# Designing a minibinder for a helical face of Csm2

The chemical problem at this site is that greasy and charged side chains lie close together. The target, the CRISPR system Cms protein Csm2 from Cruoricaptor ignavus, presents helices where aromatic rings and small nonpolar residues sit among lysine, arginine and glutamate. A binder has to cover the nonpolar surface while leaving those charges either a partner or access to water.

Target sequence: MPTMTEMANDVKTKYFSQTFDNLLKLGDSEKAKDMDIDKTFKDIEGFIEYTYATNNPNRKQESITTHQLRNVFSKIVGVKEVSELKMIRPNLAYISARQSNKKAKEFMSFVDLLIQNVNSKEQLESFKKTMEAFVAYHKFHK

Starting binder sequence: MKMTKSERKFREIFLRLKKESGKGSSEDLFEIFIEAYDEFIKLNGKITKSEFDSLFLLFFKEFRKS

The predicted pose of the binder on its target:
């Protein structure tokens, strides 16, 4: 079984090889002007489409659910400070450990990697916008 | 640049819901986007991925840009 770090880095390499840094710049108007925002949203959609897809007809056991995603989102959206965001990481590790679903573990692991890379208020706001995009594209696919 | 018909219709729904709610926080604006999307789908039916991309990009650029 791959570690959380291994799963997160695999997601980064497979889906965000050119756009990972952009996920933490969406809330910075200066940096957002210079990025390929269409490519960034396309990469988000591709990752979310992957997490929606299932290898088994019993889909709820094999992919991230709306409930799981909104639960994680609700913990993040109200955070005001970077230090508060970092305090969510043990809860994400607990949630990930309880998943029997590889794609749910990959998703939680990738969210943890993003949190690890949030070190400023601007990055916190950008991270929240990325999470909004995750929810939005997941809703589109459902 | 000129908005598409779908973009204009979605924008009208979003702005109406925003006005009715009286809300403006970034958390609230995203939930209003979700509500506007649901209403838009009820009125217009399912949309393509490209159309969804355009609606979310409109929301992001117009309402969520810092």
């Amino acid at each position: 079984m791959p570690t959380m770090t291994e799963m997160a880095n695999d997601v980064k390499t497979k889906y965000f090889s050119q756009t990972f840094d952009n996920l933490l710049k969406l809330g910075d108007s200066e940096k957002a002007k210079d990025m390929d925002i269409d490519k960034t949203f396309k990469d988000i959609e591709g990752f979310i489409e992957y997490t929606y897809a299932t290898n088994n007809p019993n889909r709820k056991q094999e992919s991230i659910t709306t409930h799981q995603l909104r639960n994680v989102f609700s913990k993040i959206v109200g955070v005001k400070e970077v230090s508060e965001l970092k305090m969510i990481r043990p809860n994400l590790a607990y949630i990930s450990a309880r998943q029997s679903n590889k794609k749910a573990k990959e998703f939680m692991s990738f969210v943890d990697l993003l949190i690890q890379n949030v070190n400023s208020k601007e990055q916190l706001e950008s991270f929240k916008k990325t999470m909004e995009a995750f929810v939005a594209y997941h809703k589109f696919h459902k | 640049m000129k908005m598409t018909k779908s973009e204009r219709k979605f924008r009208e729904i979003f702005l109406r819901l925003k006005k009715e709610s009286g809300k403006g926080s970034s958390e609230d604006l995203f939930e209003i986007f979700i509500e506007a999307y649901d209403e838009f789908i009820k009125l217009n039916g399912k949309i393509t991925k490209s159309e969804f991309d355009s609606l979310f990009l409109l929301f992001f650029k117009e309402f969520r840009k810092s």

The starting design is a 66-residue minibinder that meets the target with its second and third helices. All structures and binding effects here are computed, not measured. Each new design is made from the running best and compared with it.

## F56L

Binder F56, on helix 3, rests against target F41, A133 and A136. Replacing it with leucine gives a design that is predicted to bind better and becomes the running best.

L56 keeps the alanines and trades target F41 for Y137. Nearby, binder F60 exchanges target L26 for E132, and binder R64 gains a salt bridge to target E125. A smaller, branched side chain may fit the surface over the alanines more comfortably, letting the helix settle.

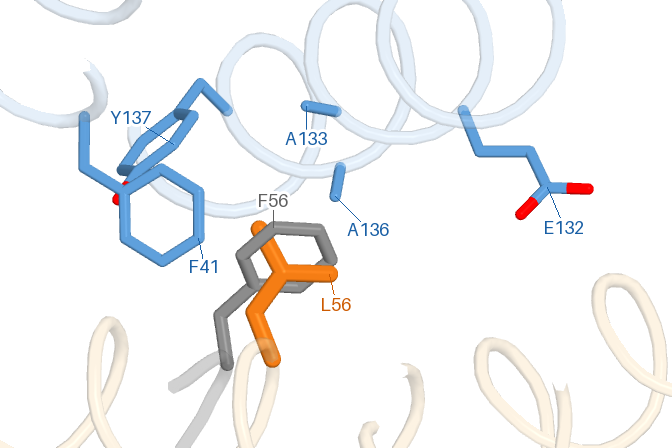
F56L beside target F41, A133, A136 and Y137, with the old side chain gray, the new one orange and target residues blue. Throughout, dashed lines are the polar contacts of just the one model drawn; the description keeps to bonds found in a majority of the models.

## F30V

On helix 2, binder F30 covers target F73, E132, V135 and A136. With valine here, predicted binding is about the same, so phenylalanine stays.

V30 holds the same patch except for A136, which binder F33 picks up. Binder E27 loses target V77, and binder F59 replaces F60 against target E132. The ring seems dispensable when a compact hydrocarbon takes its place and neighbors can compensate.

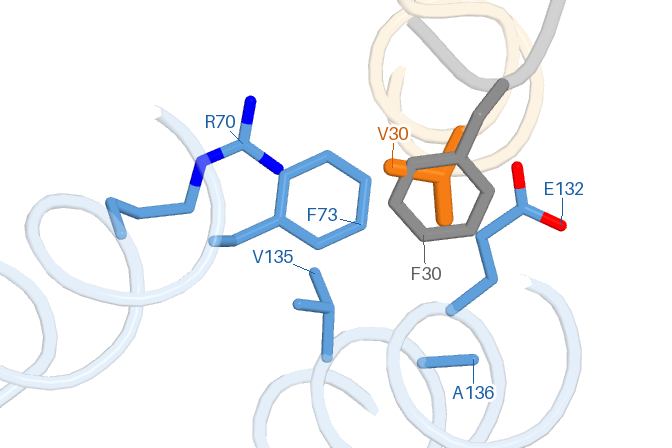
F30V with target F73, E132, V135 and A136.

## G24T and E27P

Binder G24 is a loop residue with no lasting target contact, while E27, near the start of helix 2, lies against target V77 and G78. They become threonine and proline. The pair is predicted to bind better, and both substitutions are carried forward.

T24 stays off the target, and P27 retains V77. Proline is often comfortable in the first turn of a helix and offers valine a nonpolar neighbor, while losing glycine may stiffen the loop. Either could help, but their contributions cannot be separated.

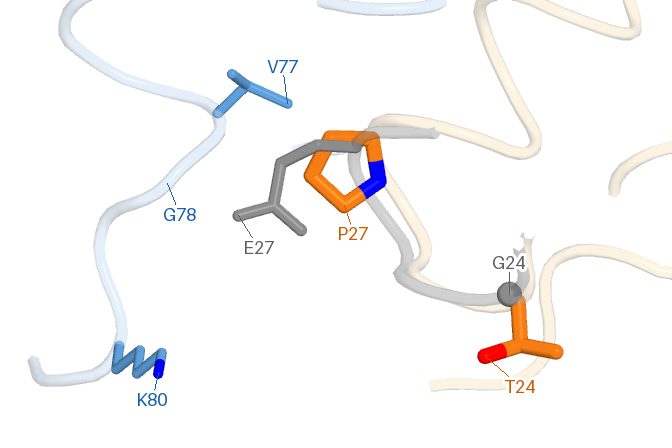
E27P and G24T, with target V77, G78 and K80.

## Y37P and L57M

This design puts proline at binder Y37, which leans on target K139 from helix 2, and methionine at binder L57, which touches target I37 and F41 from helix 3. It is predicted to bind far worse and is dropped.

M57 keeps leucine's partners, but P37 has no steady contact. Binder K49 also loses target F140, and binder L56 loses target A136. Proline this far into a helix disrupts backbone hydrogen bonding, making it the likelier culprit, although methionine may share the blame.

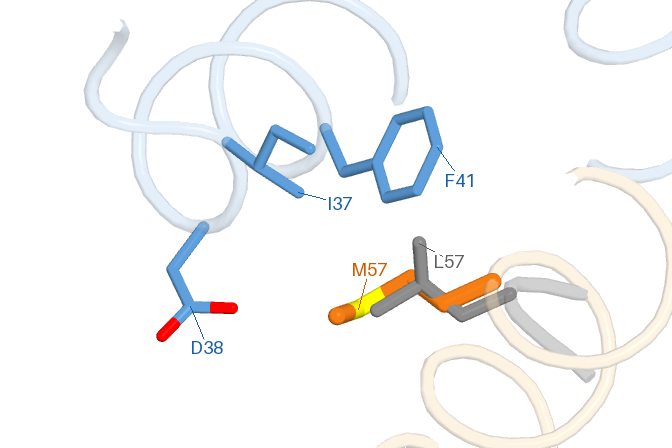
L57M with target I37, D38 and F41.

## F63Q

Binder F63, late in helix 3, makes no consistent contact with the target. Glutamine leaves predicted binding essentially unchanged and is not kept.

Q63 forms a hydrogen bond to target K129. Meanwhile, binder R64 gives up its backbone hydrogen bond to that lysine and its salt bridge to target E125, reaching the backbone of target L26 instead. With other contacts also shifting, the gains and losses appear to cancel.

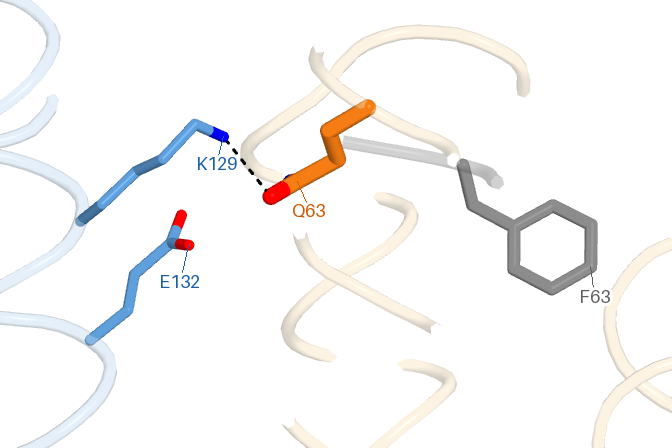
F63Q near target K129 and E132.

## F30H

Here histidine replaces binder F30, which in the running best sits on target F73, E132 and V135. The design is predicted to bind far worse, so F30 remains.

H30 touches the same residues, which points to chemistry as the cause. Histidine's ring nitrogens are costly to remove from water without hydrogen-bond partners, and the phenylalanine and valine side chains of the target offer none. Since valine is tolerated at this position, nonpolar character probably matters more than having a ring.

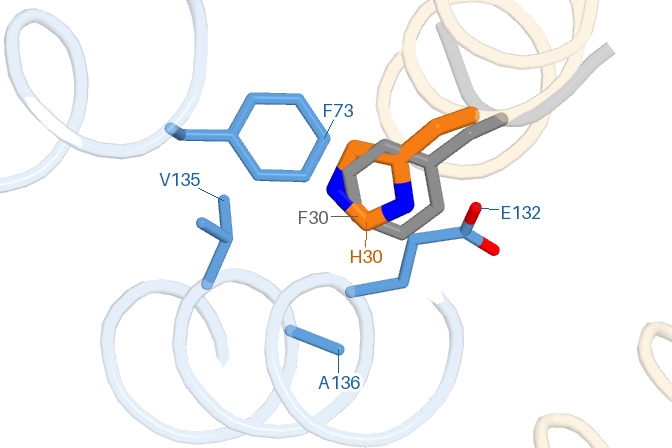
F30H against target F73, E132, V135 and A136.

## T48I

Binder T48, in the loop before helix 3, only grazes target F140. Swapping it for isoleucine makes no appreciable difference to predicted binding, and the running best stands.

I48 is just as marginal a neighbor of F140, although binder Y37 and I47 now reach that ring. Extra hydrophobicity probably achieves little on a side chain that remains at the edge of the interface.

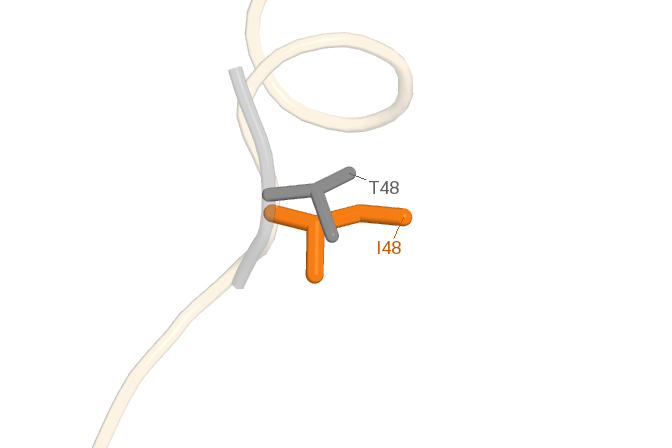
T48I, with no target residue close enough to be drawn.

## F60A

Binder F60 extends from helix 3 to target F41, K129 and E132. Cut back to alanine, it yields a design that is predicted to bind far worse and is discarded.

A60 no longer reaches the target. Binder L56 loses target A133, and binder R64 loses its bonds to target E125 and K129. The ring likely fills the space between F41 and the hydrocarbon stems of the charged residues, supporting the contacts on either side.

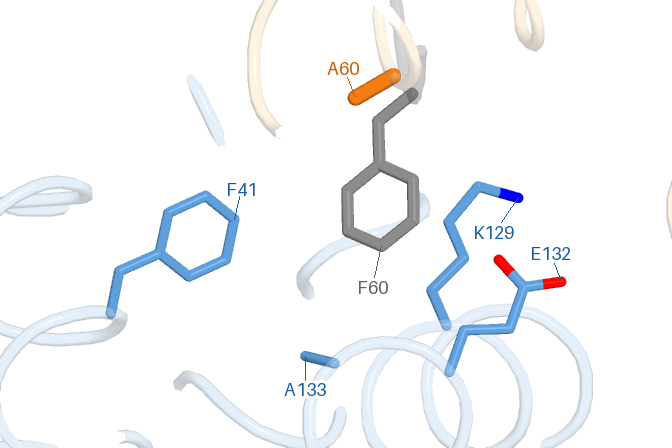
F60A with target F41, K129, E132 and A133.

## F59L

The adjacent binder residue, F59, merely brushes target E132. The leucine version is predicted to bind about as well and is not adopted.

L59 has no steady target contact. Binder Y37 gains target F140, while binder I34 loses target K139 and binder R64 loses its bonds to target E125 and K129. F59 seems peripheral, and those R64 bonds can apparently go without a net penalty.

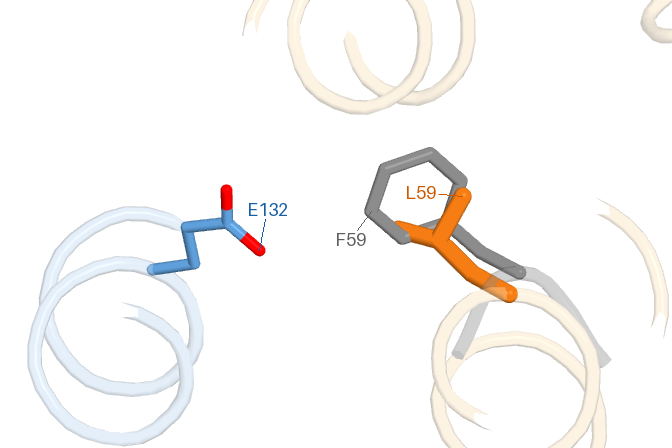
F59L near target E132.

## E31K

Binder E31, on helix 2, forms a salt bridge with target R70. Lysine reverses its charge. The resulting design is predicted to bind far worse, and glutamate is retained.

K31 finds no steady partner, and the rest of the contacts hold. The likely cost is twofold: the ion pair disappears, and a positive charge now sits near the arginine.

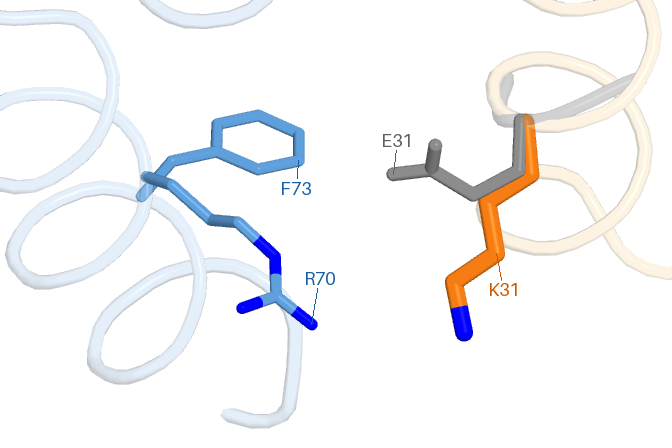
E31K with target R70 and F73.

## I34D

A turn further along helix 2, binder I34 lies against target K139. With aspartate in its place, the design is predicted to bind worse, so I34 stays.

D34 still touches K139 and makes salt bridges with both it and target R70, so the contacts alone do not explain the result. Those residues already pair with binder D38 and E31, and another acid may crowd the negative charges. Aspartate is also a poor helix former and provides less nonpolar cover for the lysine's stem.

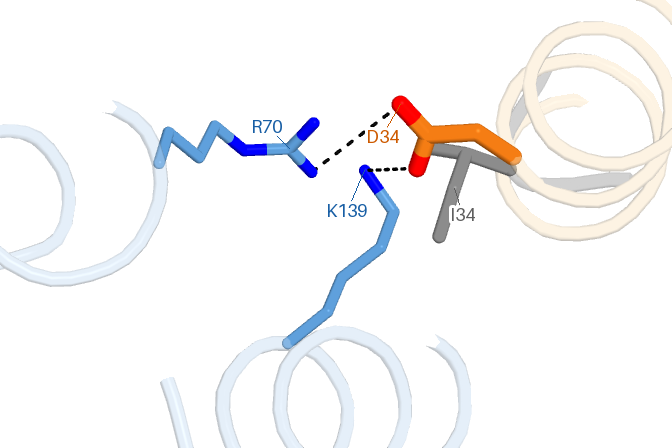
I34D with target R70 and K139.

## E31I and L57Q

Isoleucine replaces binder E31, the partner of target R70, and glutamine replaces binder L57, which rests on target I37 and F41. Together they are predicted to bind far worse, and neither is kept.

I31 makes no lasting contact. Q57 keeps target F41 and hydrogen-bonds to target D38, but loses target I37. Losing the R70 salt bridge is a plausible cause, in line with E31K, though a polar amide on a greasy patch could also contribute.

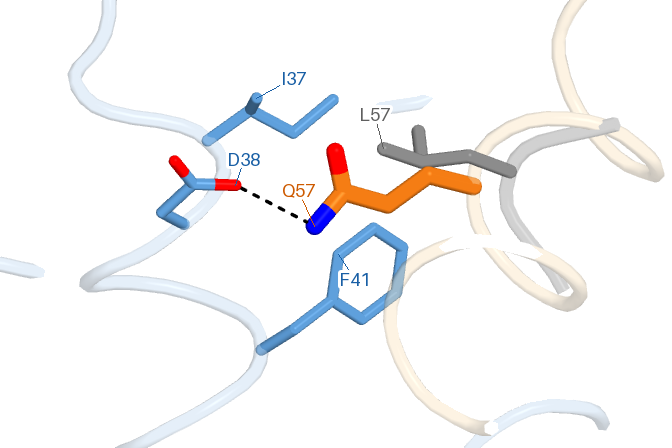
L57Q with target I37, D38 and F41.

## F30M

Methionine takes the place of binder F30 over target F73, E132 and V135. This design is predicted to bind worse, leaving the running best as it is.

M30 reaches the same residues plus target A136, while binder R64 stops packing against target K129. Being nonpolar is evidently not sufficient. Phenylalanine and valine have few rotatable bonds, whereas methionine's flexible chain may cost more to hold in place.

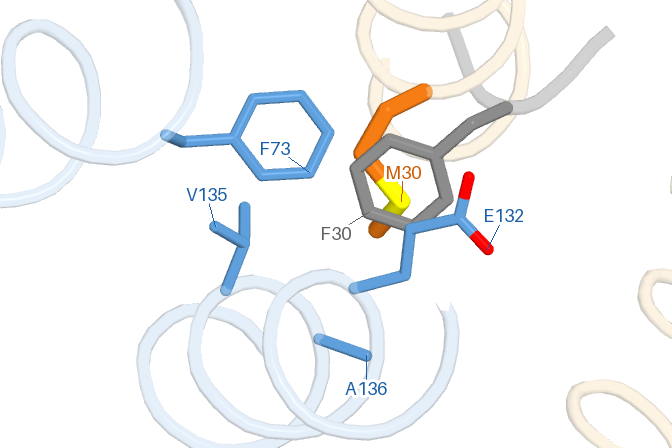
F30M with target F73, E132, V135 and A136.

## F52I and D53W

Both positions are on helix 3. Binder F52 nestles against target A136, Y137 and F140, and binder D53 hydrogen-bonds to target Y137 while lying near the like charge of target E45. With isoleucine and tryptophan respectively, the design is predicted to bind far worse and is set aside.

The modelled binder has no reliable placement, so new contacts cannot be assigned. Losing an aromatic ring, losing a hydrogen bond and adding a bulky indole are all possible causes that this design cannot distinguish.

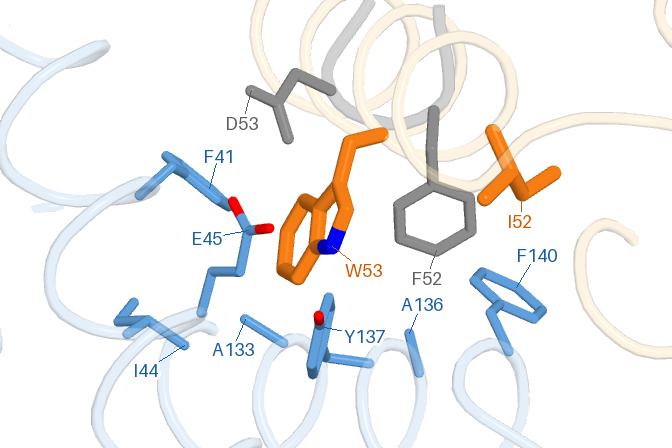
D53W and F52I with target F41, E45, A136, Y137 and F140.

## S26N

Binder S26, at the start of helix 2, has only a glancing contact with target E132. Asparagine here is predicted to bind better, and this design becomes the running best.

N26 lightly touches target E125 as well as E132, while binder R64 loses its backbone hydrogen bond to target K129. These small changes do not clearly account for the gain. The longer amide may suit the acidic rim or help organize the start of the helix.

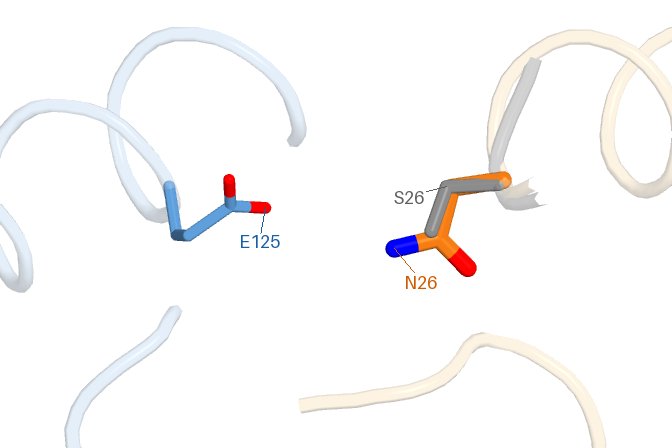
S26N near target E125.

## F52I

This time isoleucine alone replaces binder F52, the ring against target A136, Y137 and F140. The design is predicted to bind far worse, and F52 stays.

Again the binder cannot be placed with confidence. F52I is therefore enough to cause a loss like that of the earlier pair, leaving the effect of D53W unknown. A short, beta-branched side chain probably cannot reproduce the way a flat ring fits among the target's aromatics.

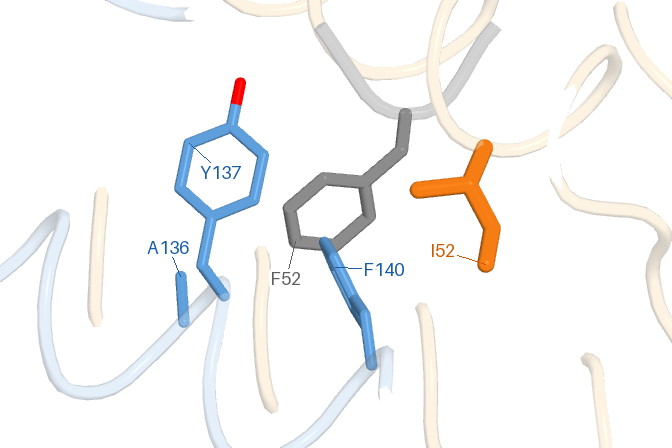
F52I with target A136, Y137 and F140.

## R11L

Binder R11 is on helix 1 and has no regular contact with the target. Predicted binding is about level after substitution with leucine, which is not carried forward.

L11 also stays clear of the target. Binder Y37 and I47 pick up target F140, and binder D53 sits near target E45, with no net effect. This position is probably too remote to matter much.

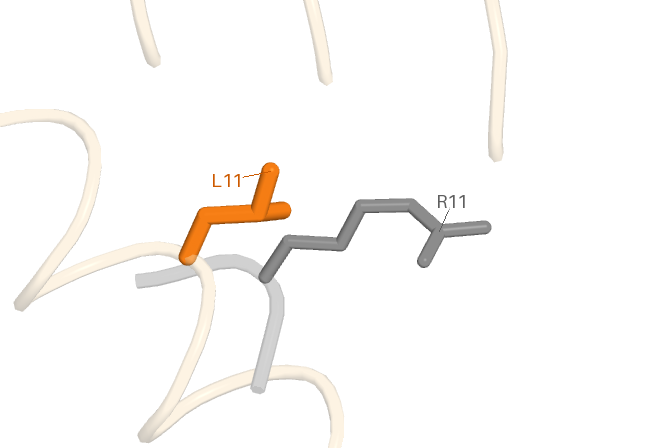
R11L, with no target residue near enough to show.

## S50K

Binder S50, early in helix 3, likewise lacks a steady target contact. The lysine variant is predicted to bind much as before, so serine remains.

K50 gains no partner, and the other contacts are unchanged. The added charge presumably stays in water.

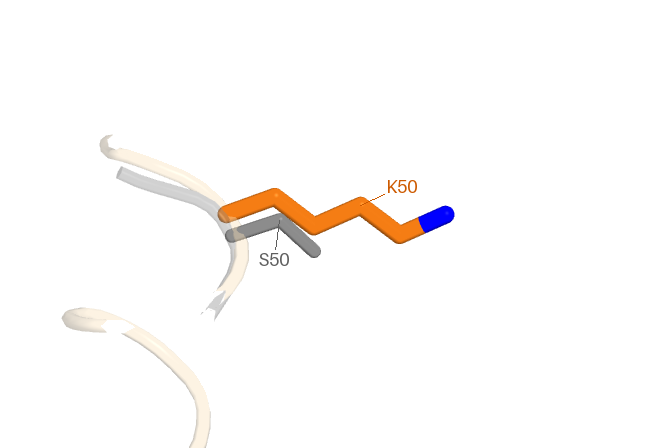
S50K, with no target residue within drawing range.

## What this target wants from a binder

The best design overall carries G24T, S26N, E27P and F56L. It has a confidently modelled interface and is predicted to bind far better than the starting design.

Final binder sequence: MKMTKSERKFREIFLRLKKESGKTSNPDLFEIFIEAYDEFIKLNGKITKSEFDSLLLLFFKEFRKS

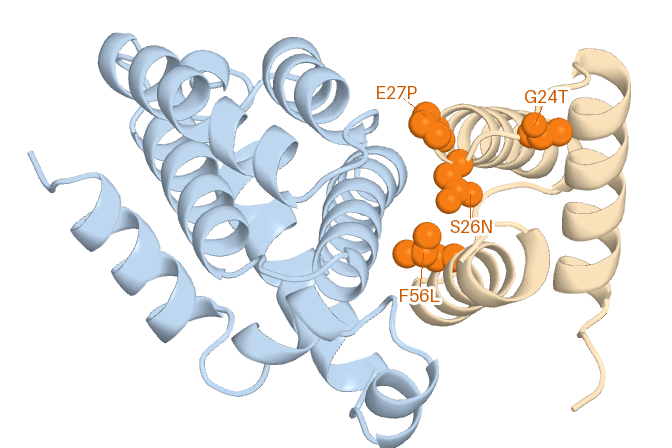
The final complex, with the target pale blue, the binder pale orange and side chains that differ from the start shown as orange spheres.

On binder helix 3, the predictions favor phenylalanine at 52 against target A136, Y137 and F140, and phenylalanine at 60 against target F41, K129 and E132. Between them, leucine at 56 is preferred to a ring over target A133 and A136. Binder L57 adds nonpolar cover for target F41, though it is never varied alone.

On binder helix 2, they favor a nonpolar side chain of limited flexibility at 30, phenylalanine or valine, over target F73 and V135. Position 31 should keep its glutamate for target R70, and position 34 prefers isoleucine to aspartate beside target K139. Around the start of that helix, they favor asparagine at 26 and the combination of threonine at 24 with proline at 27.

The predictions argue against replacing binder F52 with isoleucine, trimming F60 to alanine, putting histidine or methionine at 30, or reversing the charge at 31. Proline within helix 2 at 37 is also suspect. The substitutions tried at binder positions 11, 48, 50, 59 and 63 change little, and an added hydrogen bond or salt bridge does not by itself improve predicted binding.